User: How can a nanobody grip a β-sheet site that mixes backbone hydrogen-bonding groups, nonpolar side chains and charged residues? My target is the probable chemoreceptor glutamine deamidase CheD from Stenotrophomonas maltophilia.

Target: MNASLRTDDVMRYQDARFKTIAAKLLPTQYLVVDDTTALTTTLGSCVAACLRDPVLKIGGMNHFLLPEGNAGDGAPARYGSYAMELLINDMLKRGAHRKRIEAKVFGGANVLKGFTSNPVGTRNAEFVRQYLQAEHIPIIAEDLCGIHPRKIWFFADTGRVVVQRLPHAHEAEVAATESAVRARLSKAPVTGGVELFE

Starting nanobody: QLQLVESGGGLVQAGGSMRLSCAASGFGSIYSMGWHRQAPGKQRELVAKIENGKIYYDDSVKGRFTISRDNTKNTVYLQMNSLKVEDTAVYYCAAYPRDPNANIVYWGQGTQVTVSS

The two are predicted to dock like this:
């Protein structure tokens, strides 16, 4: 059962910067909208896929990262695929046409100070790029990897994405949050990552 | 990684001058660069921009502010003269890359400008 990925759990607030309601997505959340609501999130090593039907102006965004996996069984890829399937399926249920959906992708920064050759953010970015390519969903814009977290706002009505580098003072908090989520996801029984939330 | 970094803000007395800088890194061609500001309780508003070689100013700053750009450094400047208390705001650098399909705008983190009477 996957009760943790819900459209009704997303925090909404009035955003004076854009004169609209903003919906803030935390790791593991997604939302589809067809109005002027800004979908916003903060991305360290996590990625966001911003999907849009440009004719119907239906758009959605997710926020996910791959759990650490026992690599032989493909569990991280199954979790990432499920996170993407939930977003796409909700777009389709709301009337989006599969062949018109286009993507913009963001995040995947290597925010932890490290000297390792195994950067988490890069792996998350590679996954989302490969998934969309395999599903024949064109990536029409991207801003992936790097070393600094991003805050983004996505607008389904216009397709616009606003990108802002997160202030340095807040980078440690983002990394700690993402580390905690990744640890929780990695410890749960995984048949596609569905039970890890709640 | 694409990013914008503002500098030059601070406290200044009314009638004074201040120069803001915004360095853009990771960009190739940039269609538009400029400055916006947000005063407490107000919406973010355009102050000045250079877009495809043309310069635009908000009416409230014409004759007092000058925007310029050093293309060799991908840096935009805002020279602010004859500052007024009403100019107090957080000033944000914004840049639009020259990819017409992207519809992405980048914002800096902002720099505080405080004008005291």
């Amino acid at each position: 059962m996957n009760a943790s990925l819900r459209t009704d759990d997303v925090m909404r607030y009035q955003d004076a910067r854009f004169k609209t309601i903003a919906a803030k997505l935390l790791p593991t959340q997604y939302l589809v909208v067809d109005d002027t609501t800004a979908l916003t999130t903060t991305l360290g090593s996590c990625v966001a896929a911003c999907l849009r039907d440009p004719v119907l102006k239906i758009g959605g965004m997710n926020h996910f990262l791959l759990p650490e996996g026992n690599a032989g069984d493909g569990a991280p890829a199954r979790y990432g695929s499920y996170a993407m399937e939930l977003l796409i399926n909700d777009m389709l249920k709301r009337g989006a046409h599969r062949k018109r959906i286009e993507a913009k992708v963001f995040g995947g920064a290597n925010v932890l100070k490290g000297f390792t050759s195994n950067p988490v953010g890069t792996r998350n970015a590679e996954f989302v790029r490969q998934y969309l390519q395999a599903e024949h969903i064109p990536i029409i814009a991207e801003d992936l990897c790097g070393i600094h977290p991003r805050k983004i706002w996505f607008f389904a009505d216009t397709g616009r994405v606003v990108v802002q580098r997160l202030p340095h003072a807040h980078e440690a908090e983002v990394a700690a949050t993402e580390s905690a989520v990744r640890a929780r996801l990695s410890k749960a029984p995984v048949t596609g990552g569905v039970e890890l939330f709640e | 990684q694409l990013q914008l970094v503002e500098s030059g803000g601070g406290l200044v007395q009314a009638g004074g001058s201040m120069r803001l800088s915004c360095a853009a890194s990771g960009f190739g061609s940039i269609y538009s660069m400029g400055w916006h500001r947000q005063a407490p309780g107000k919406q973010r508003e355009l102050v000045a921009k250079i877009e495809n070689g043309k310069i635009y100013y908000d009416d409230s700053v014409k004759g007092r502010f000058t925007i310029s750009r050093d293309n060799t450094k991908n840096t935009v400047y805002l020279q602010m003269n004859s500052l007024k208390v009403e100019d107090t705001a957080v000033y944000y650098c914004a840049a639009y890359p020259r990819d017409p399909n992207a519809n992405i705008v980048y914002w800096g983190q902002g720099t505080q400008v405080t004008v005291s009477s």

Advisor: The starting binder lays its CDR3 and the following framework along a target strand, pairing backbones with target V161 and V163. All structures and binding effects here are computed, and none has been measured. Numbering is sequential along each chain, with no antibody scheme. Each step mutates the reference, meaning the best design so far.

User: Is I104L worth synthesizing for tighter binding?

Advisor: No, it is predicted to bind worse. Binder I104 rests against target F106 and A141, while leucine keeps F106 but trades A141 for V161. Binder W107 and Q109 also lose contacts, suggesting that the altered branching shifts the strand.

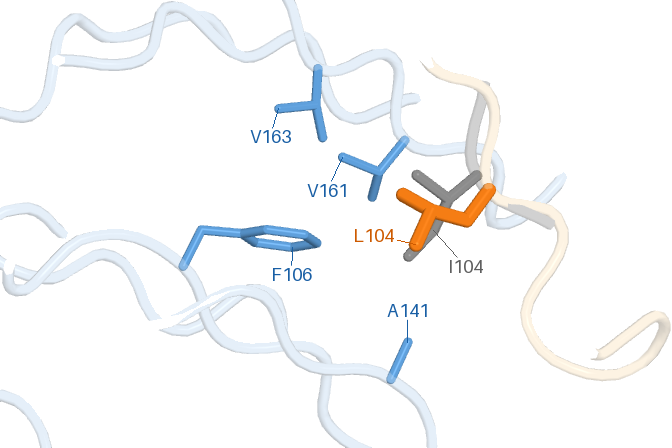
I104L beside target F106, A141 and V161, with the old side chain gray, the new one orange and target residues blue. Dashes in these pictures mark polar contacts in a single prediction; the description keeps to bonds found in a majority of the models.

User: How does predicted affinity change with V105E?

Advisor: It rises, and this becomes the reference. Valine lies against target R160 and V162. Glutamate exchanges that packing for a salt bridge to R160 and keeps the backbone pairing, which now extends from binder W107 to target R165. Either gain could contribute.

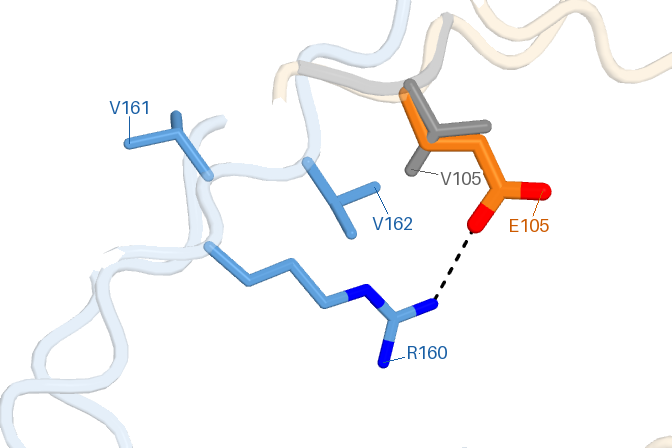
V105E with target R160, V161 and V162.

User: Is binding preserved with E105F?

Advisor: Yes, predicted binding is essentially preserved, and the reference keeps E105. Phenylalanine gives up the salt bridge to target R160 but touches V162, so nonpolar contact may compensate for the lost charge pair.

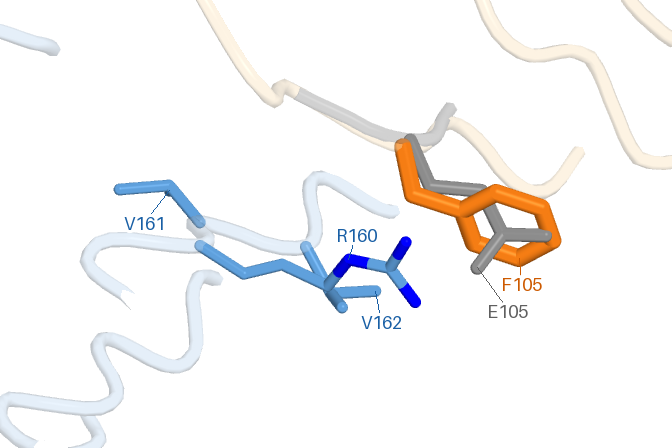
E105F with target R160, V161 and V162.

User: Do N101R and N103D together leave binding better or worse than the reference?

Advisor: Neither; modelled binding is about equal, and the pair is dropped. Arginine settles against target I140, which binder N101 only grazes. Aspartate keeps the pairing with target V161 but loses asparagine's hydrogen bond to the T158 backbone. A gain and a loss may cancel.

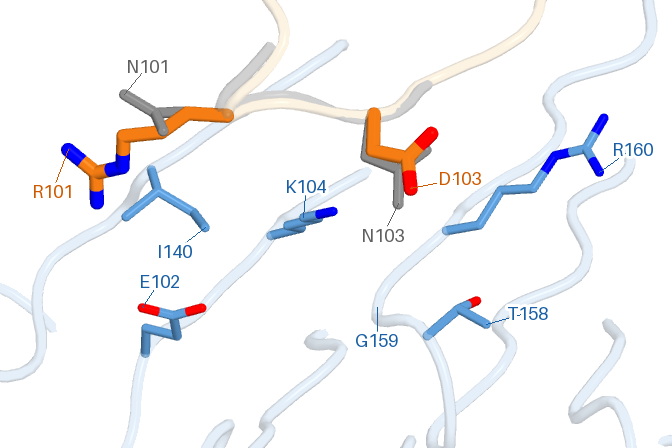
N101R and N103D with target K104, I140, T158 and R160.

User: Would Y106I be worth making?

Advisor: No, weaker binding is expected. Both side chains touch target V163, so that contact doesn't explain it. Binder Q3, Q43 and Q109 lose contacts while others form, hinting that the aromatic ring helps seat the binder.

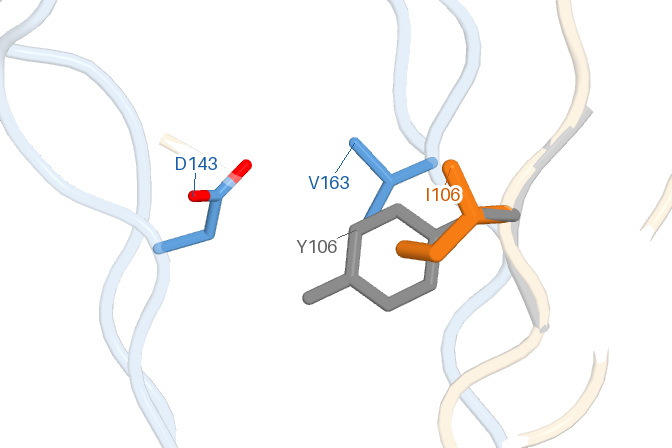
Y106I with target D143 and V163.

User: Describe the change in affinity from N103P with I104L.

Advisor: Predicted affinity falls sharply. In the reference, binder N103 hydrogen-bonds to the backbones of target T158 and V161, and binder I104 meets target F106 and V161. The variant cannot be placed reliably, so its contacts are unknown. Proline lacks the backbone NH used in strand pairing, a plausible cause, although I104L may share the blame.

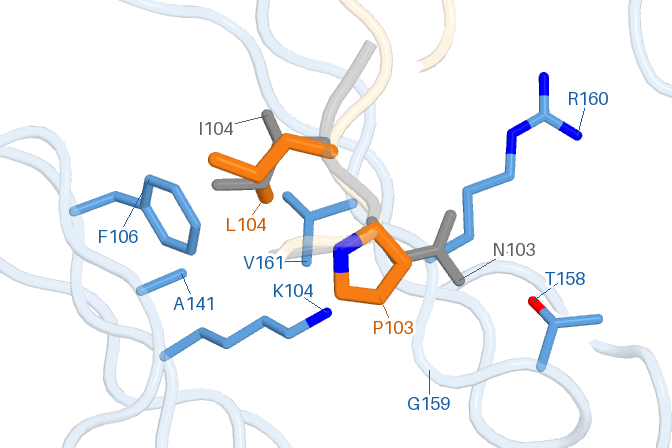
N103P and I104L with target F106, T158, R160 and V161.

User: Does binding hold up with D99N and N103P?

Advisor: No, it is reduced in the prediction. Binder D99 has no lasting target contact, and asparagine merely brushes target I140. Proline loses the bonds to target T158 and V161, and neighbouring binder A102 loses its backbone bond to target K104. Disrupted pairing seems the likelier cause.

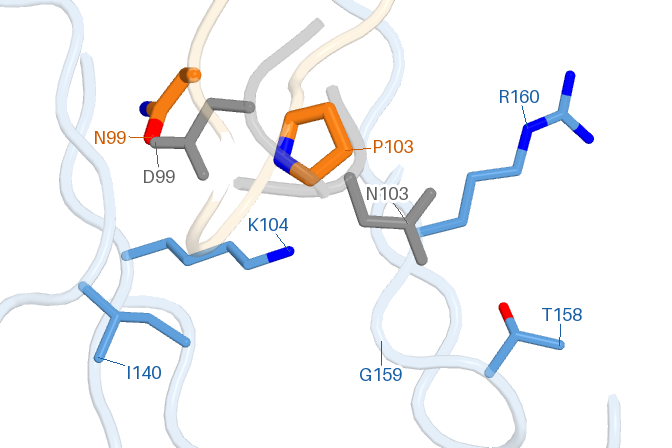
D99N and N103P with target K104, I140, T158 and R160.

User: Is A102S better or worse than the reference?

Advisor: Slightly worse, as modelled. Both residues bond to target K104 through their backbone. The added hydroxyl finds no target partner, which may carry a small desolvation cost.

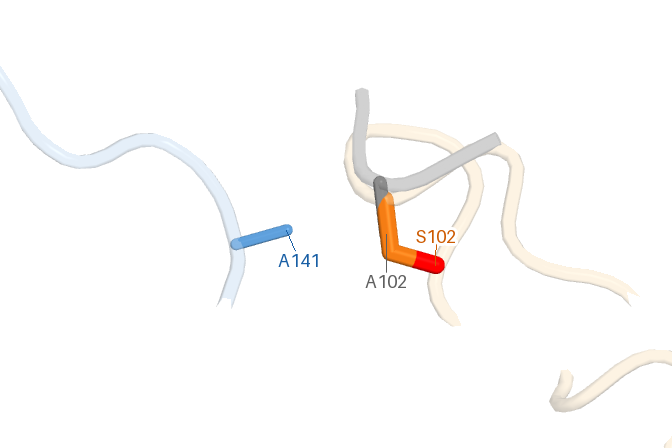
A102S with target A141.

User: Should I synthesize Y96E with I104L if I want tighter binding?

Advisor: Likely yes; predicted binding improves, and both mutations enter the reference. Binder Y96 makes no consistent target contact, whereas glutamate forms a salt bridge with target R160. Leucine adds target A141 to isoleucine's current partners, F106 and V161. Since I104L alone hurts the starting design, Y96E is the likelier contributor, but no variant isolates it.

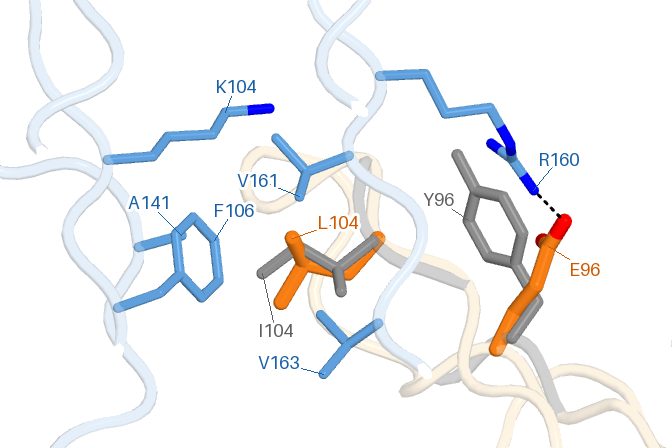
Y96E and I104L with target F106, A141, R160 and V161.

User: What happens to affinity with Y56K and N103P?

Advisor: Predicted affinity drops steeply. Binder position 56, in CDR2, has no stable target contact with either residue. Proline still touches target R160 and gains a backbone bond to K104, but forfeits the bonds to T158 and V161. That again points to proline, without clearing Y56K.

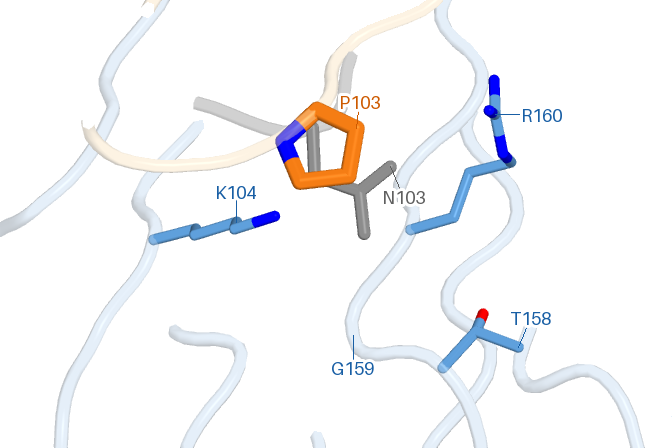
N103P with target K104, T158 and R160.

User: Does A102L preserve binding?

Advisor: Yes, computed binding is essentially unchanged, so A102 stays. Leucine keeps the backbone bond to target K104 and reaches target A141, but the extra contact brings no evident benefit.

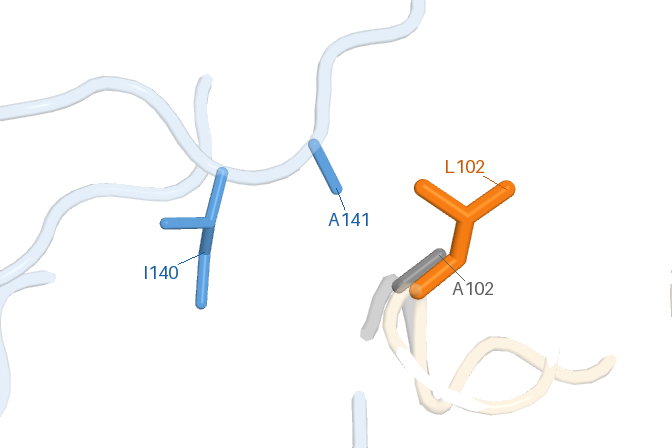
A102L with target I140 and A141.

User: Tell me whether A102W binds better or worse than the reference.

Advisor: Neither; the predictions are about level, and alanine remains. Tryptophan retains the bond to target K104, touches A141 and hydrogen-bonds to the I140 backbone. Meanwhile, binder Q1 loses its hold on target I147 and H148, possibly offsetting those gains.

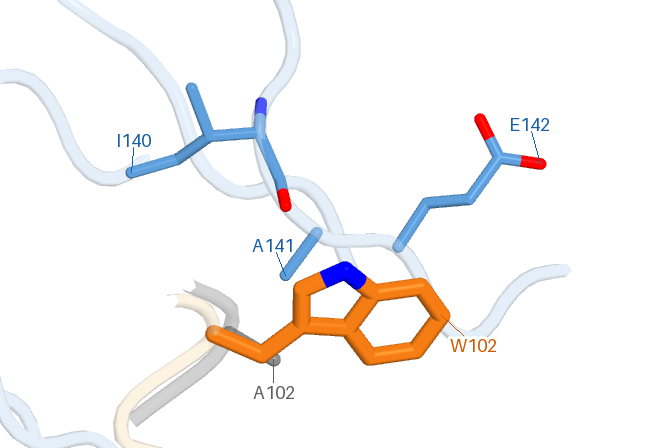
A102W with target I140, A141 and E142.

User: Is N103G worth making for a tighter binder?

Advisor: Probably not; predicted binding looks unchanged, and N103 is kept. Glycine loses asparagine's contacts with target T158 and R160 but still pairs with V161. The backbone may matter more than the side chain here, though new contacts from binder N101 to target A141 and E142 could be compensating.

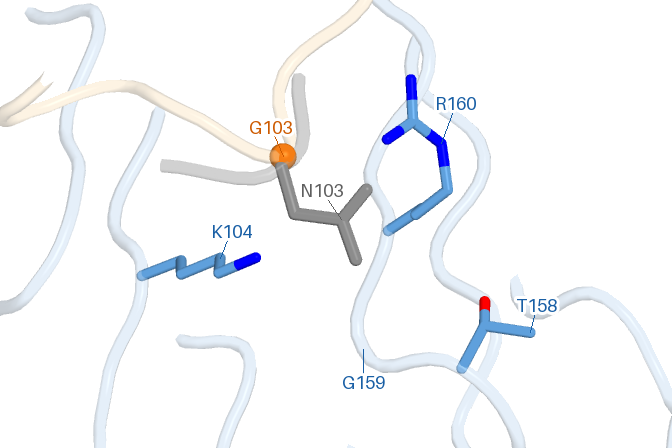
N103G with target T158, G159 and R160.

User: Describe the effect of E105M on affinity.

Advisor: Predicted affinity holds steady, and the reference stands. Methionine replaces the salt bridge with packing against target R160, leaving the backbone pairing intact. Arginine offers a hydrocarbon stem as well as a charge, which may let it accept either partner.

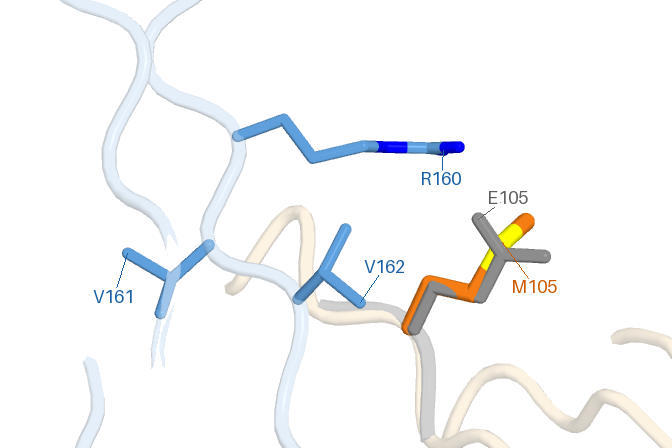
E105M with target R160, V161 and V162.

User: Is binding maintained with N103D alone?

Advisor: No, it is predicted to weaken. Aspartate gains a salt bridge to target R160 but loses asparagine's hydrogen bonds to R160 and the T158 backbone. Glycine tolerates those losses, so the carboxylate itself may be the trouble: it cannot donate to a backbone carbonyl, and binder E96 and E105 already engage that arginine.

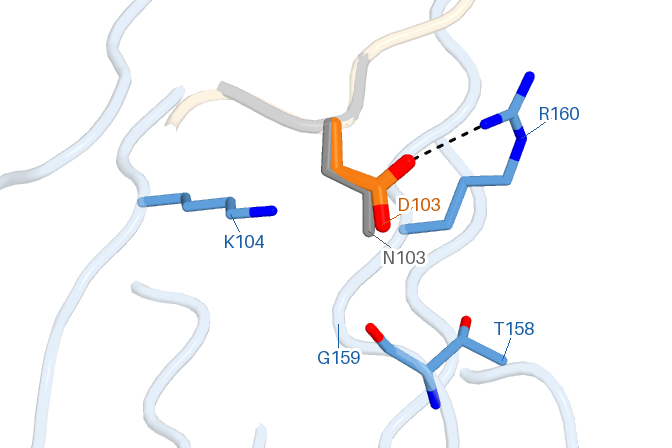
N103D with target T158, G159 and R160.

User: Does N101F come out better or worse than the reference?

Advisor: Probably worse, though the prediction is uncertain. Both residues only skim target I140, and binder R44 loses contact with target R17. These contacts offer no clear explanation.

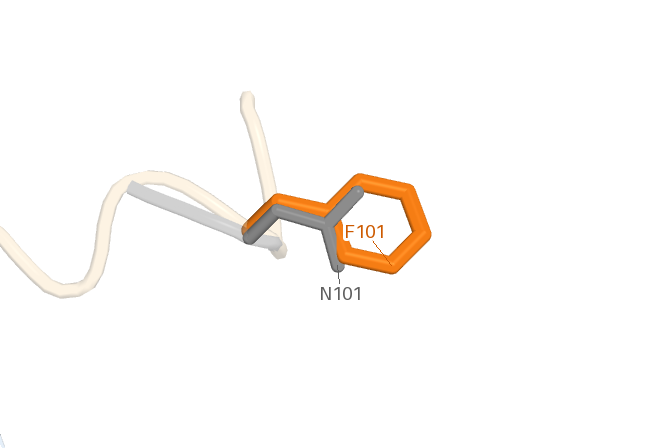
N101F, with no target residue near enough to be drawn.

User: Is E105L worth synthesizing?

Advisor: Likely yes, for a slight predicted gain, and it becomes the reference. Leucine gives up the salt bridge and lies against both target R160 and V162, keeping the backbone pairing. With binder E96 already answering the arginine's charge, nonpolar coverage may be a little more useful here.

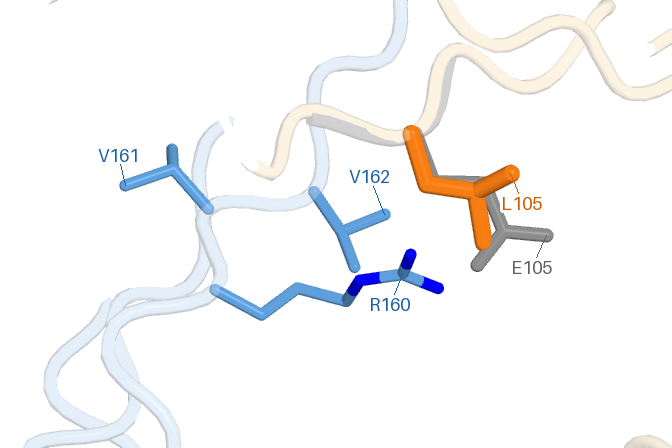
E105L with target R160, V161 and V162.

User: How does affinity respond to L105W?

Advisor: Predicted affinity falls. Tryptophan keeps leucine's contacts with target R160 and V162, but binder W107 comes away from target F18 and W153. The larger ring may disturb that neighbouring packing.

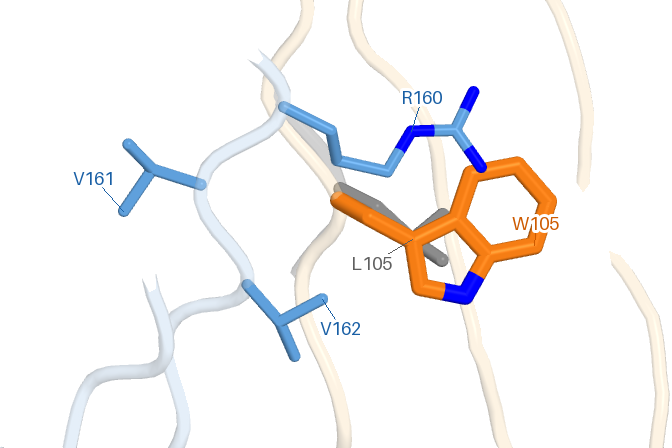
L105W with target R160, V161 and V162.

User: With L105 in place, does N103D preserve binding?

Advisor: No, modelled binding is reduced. Aspartate again swaps the hydrogen bonds to target T158 and R160 for a salt bridge, and binder L104 loses contact with target V161. Repulsion from binder E105 therefore seems insufficient to explain aspartate's cost.

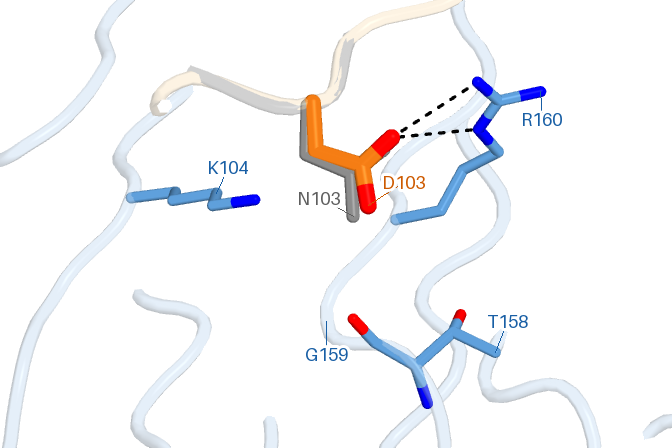
N103D with target K104, T158 and R160.

User: Which design ranks best overall?

Advisor: The one carrying Y96E, I104L and V105L relative to the start, with far better predicted binding and a confidently modelled interface.

Its sequence: QLQLVESGGGLVQAGGSMRLSCAASGFGSIYSMGWHRQAPGKQRELVAKIENGKIYYDDSVKGRFTISRDNTKNTVYLQMNSLKVEDTAVYYCAAEPRDPNANLLYWGQGTQVTVSS

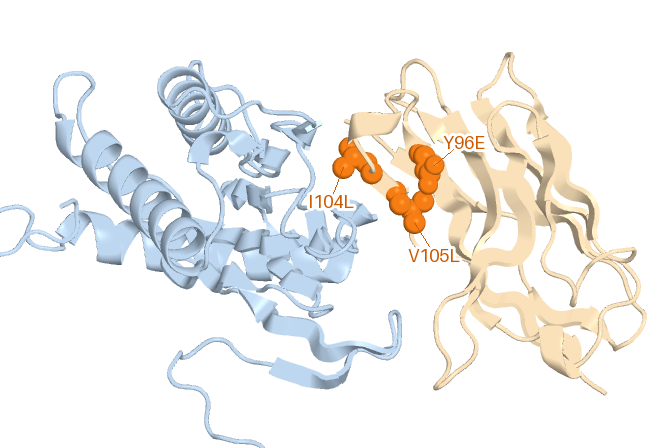
The final complex, with the target pale blue, the binder pale orange and side chains that differ from the start as orange spheres.

User: What does this target want from a binder?

Advisor: The predictions favor an intact strand, with binder N103, L105 and W107 pairing with the backbone of target V161 and V163. Along it, binder L104 covers target F106, A141 and V161, although leucine is favored only in a step that also brings E96. Binder Y106 meets target D143 and V163 and outranks isoleucine. The framework contributes too, with binder W107 against target F18 and W153, and binder Q1 against target H148.

Around target R160, the preferred binder has an acid at 96, a neutral amide at 103 and a medium-sized nonpolar residue at 105. Glycine is tolerated at 103, and glutamate or methionine comes close at 105, while extra bulk at 102 adds nothing evident. The predictions argue against aspartate at 103, tryptophan at 105 and, mildly, serine at 102. Above all, they disfavor variants with proline at 103, which appears to break the strand pairing.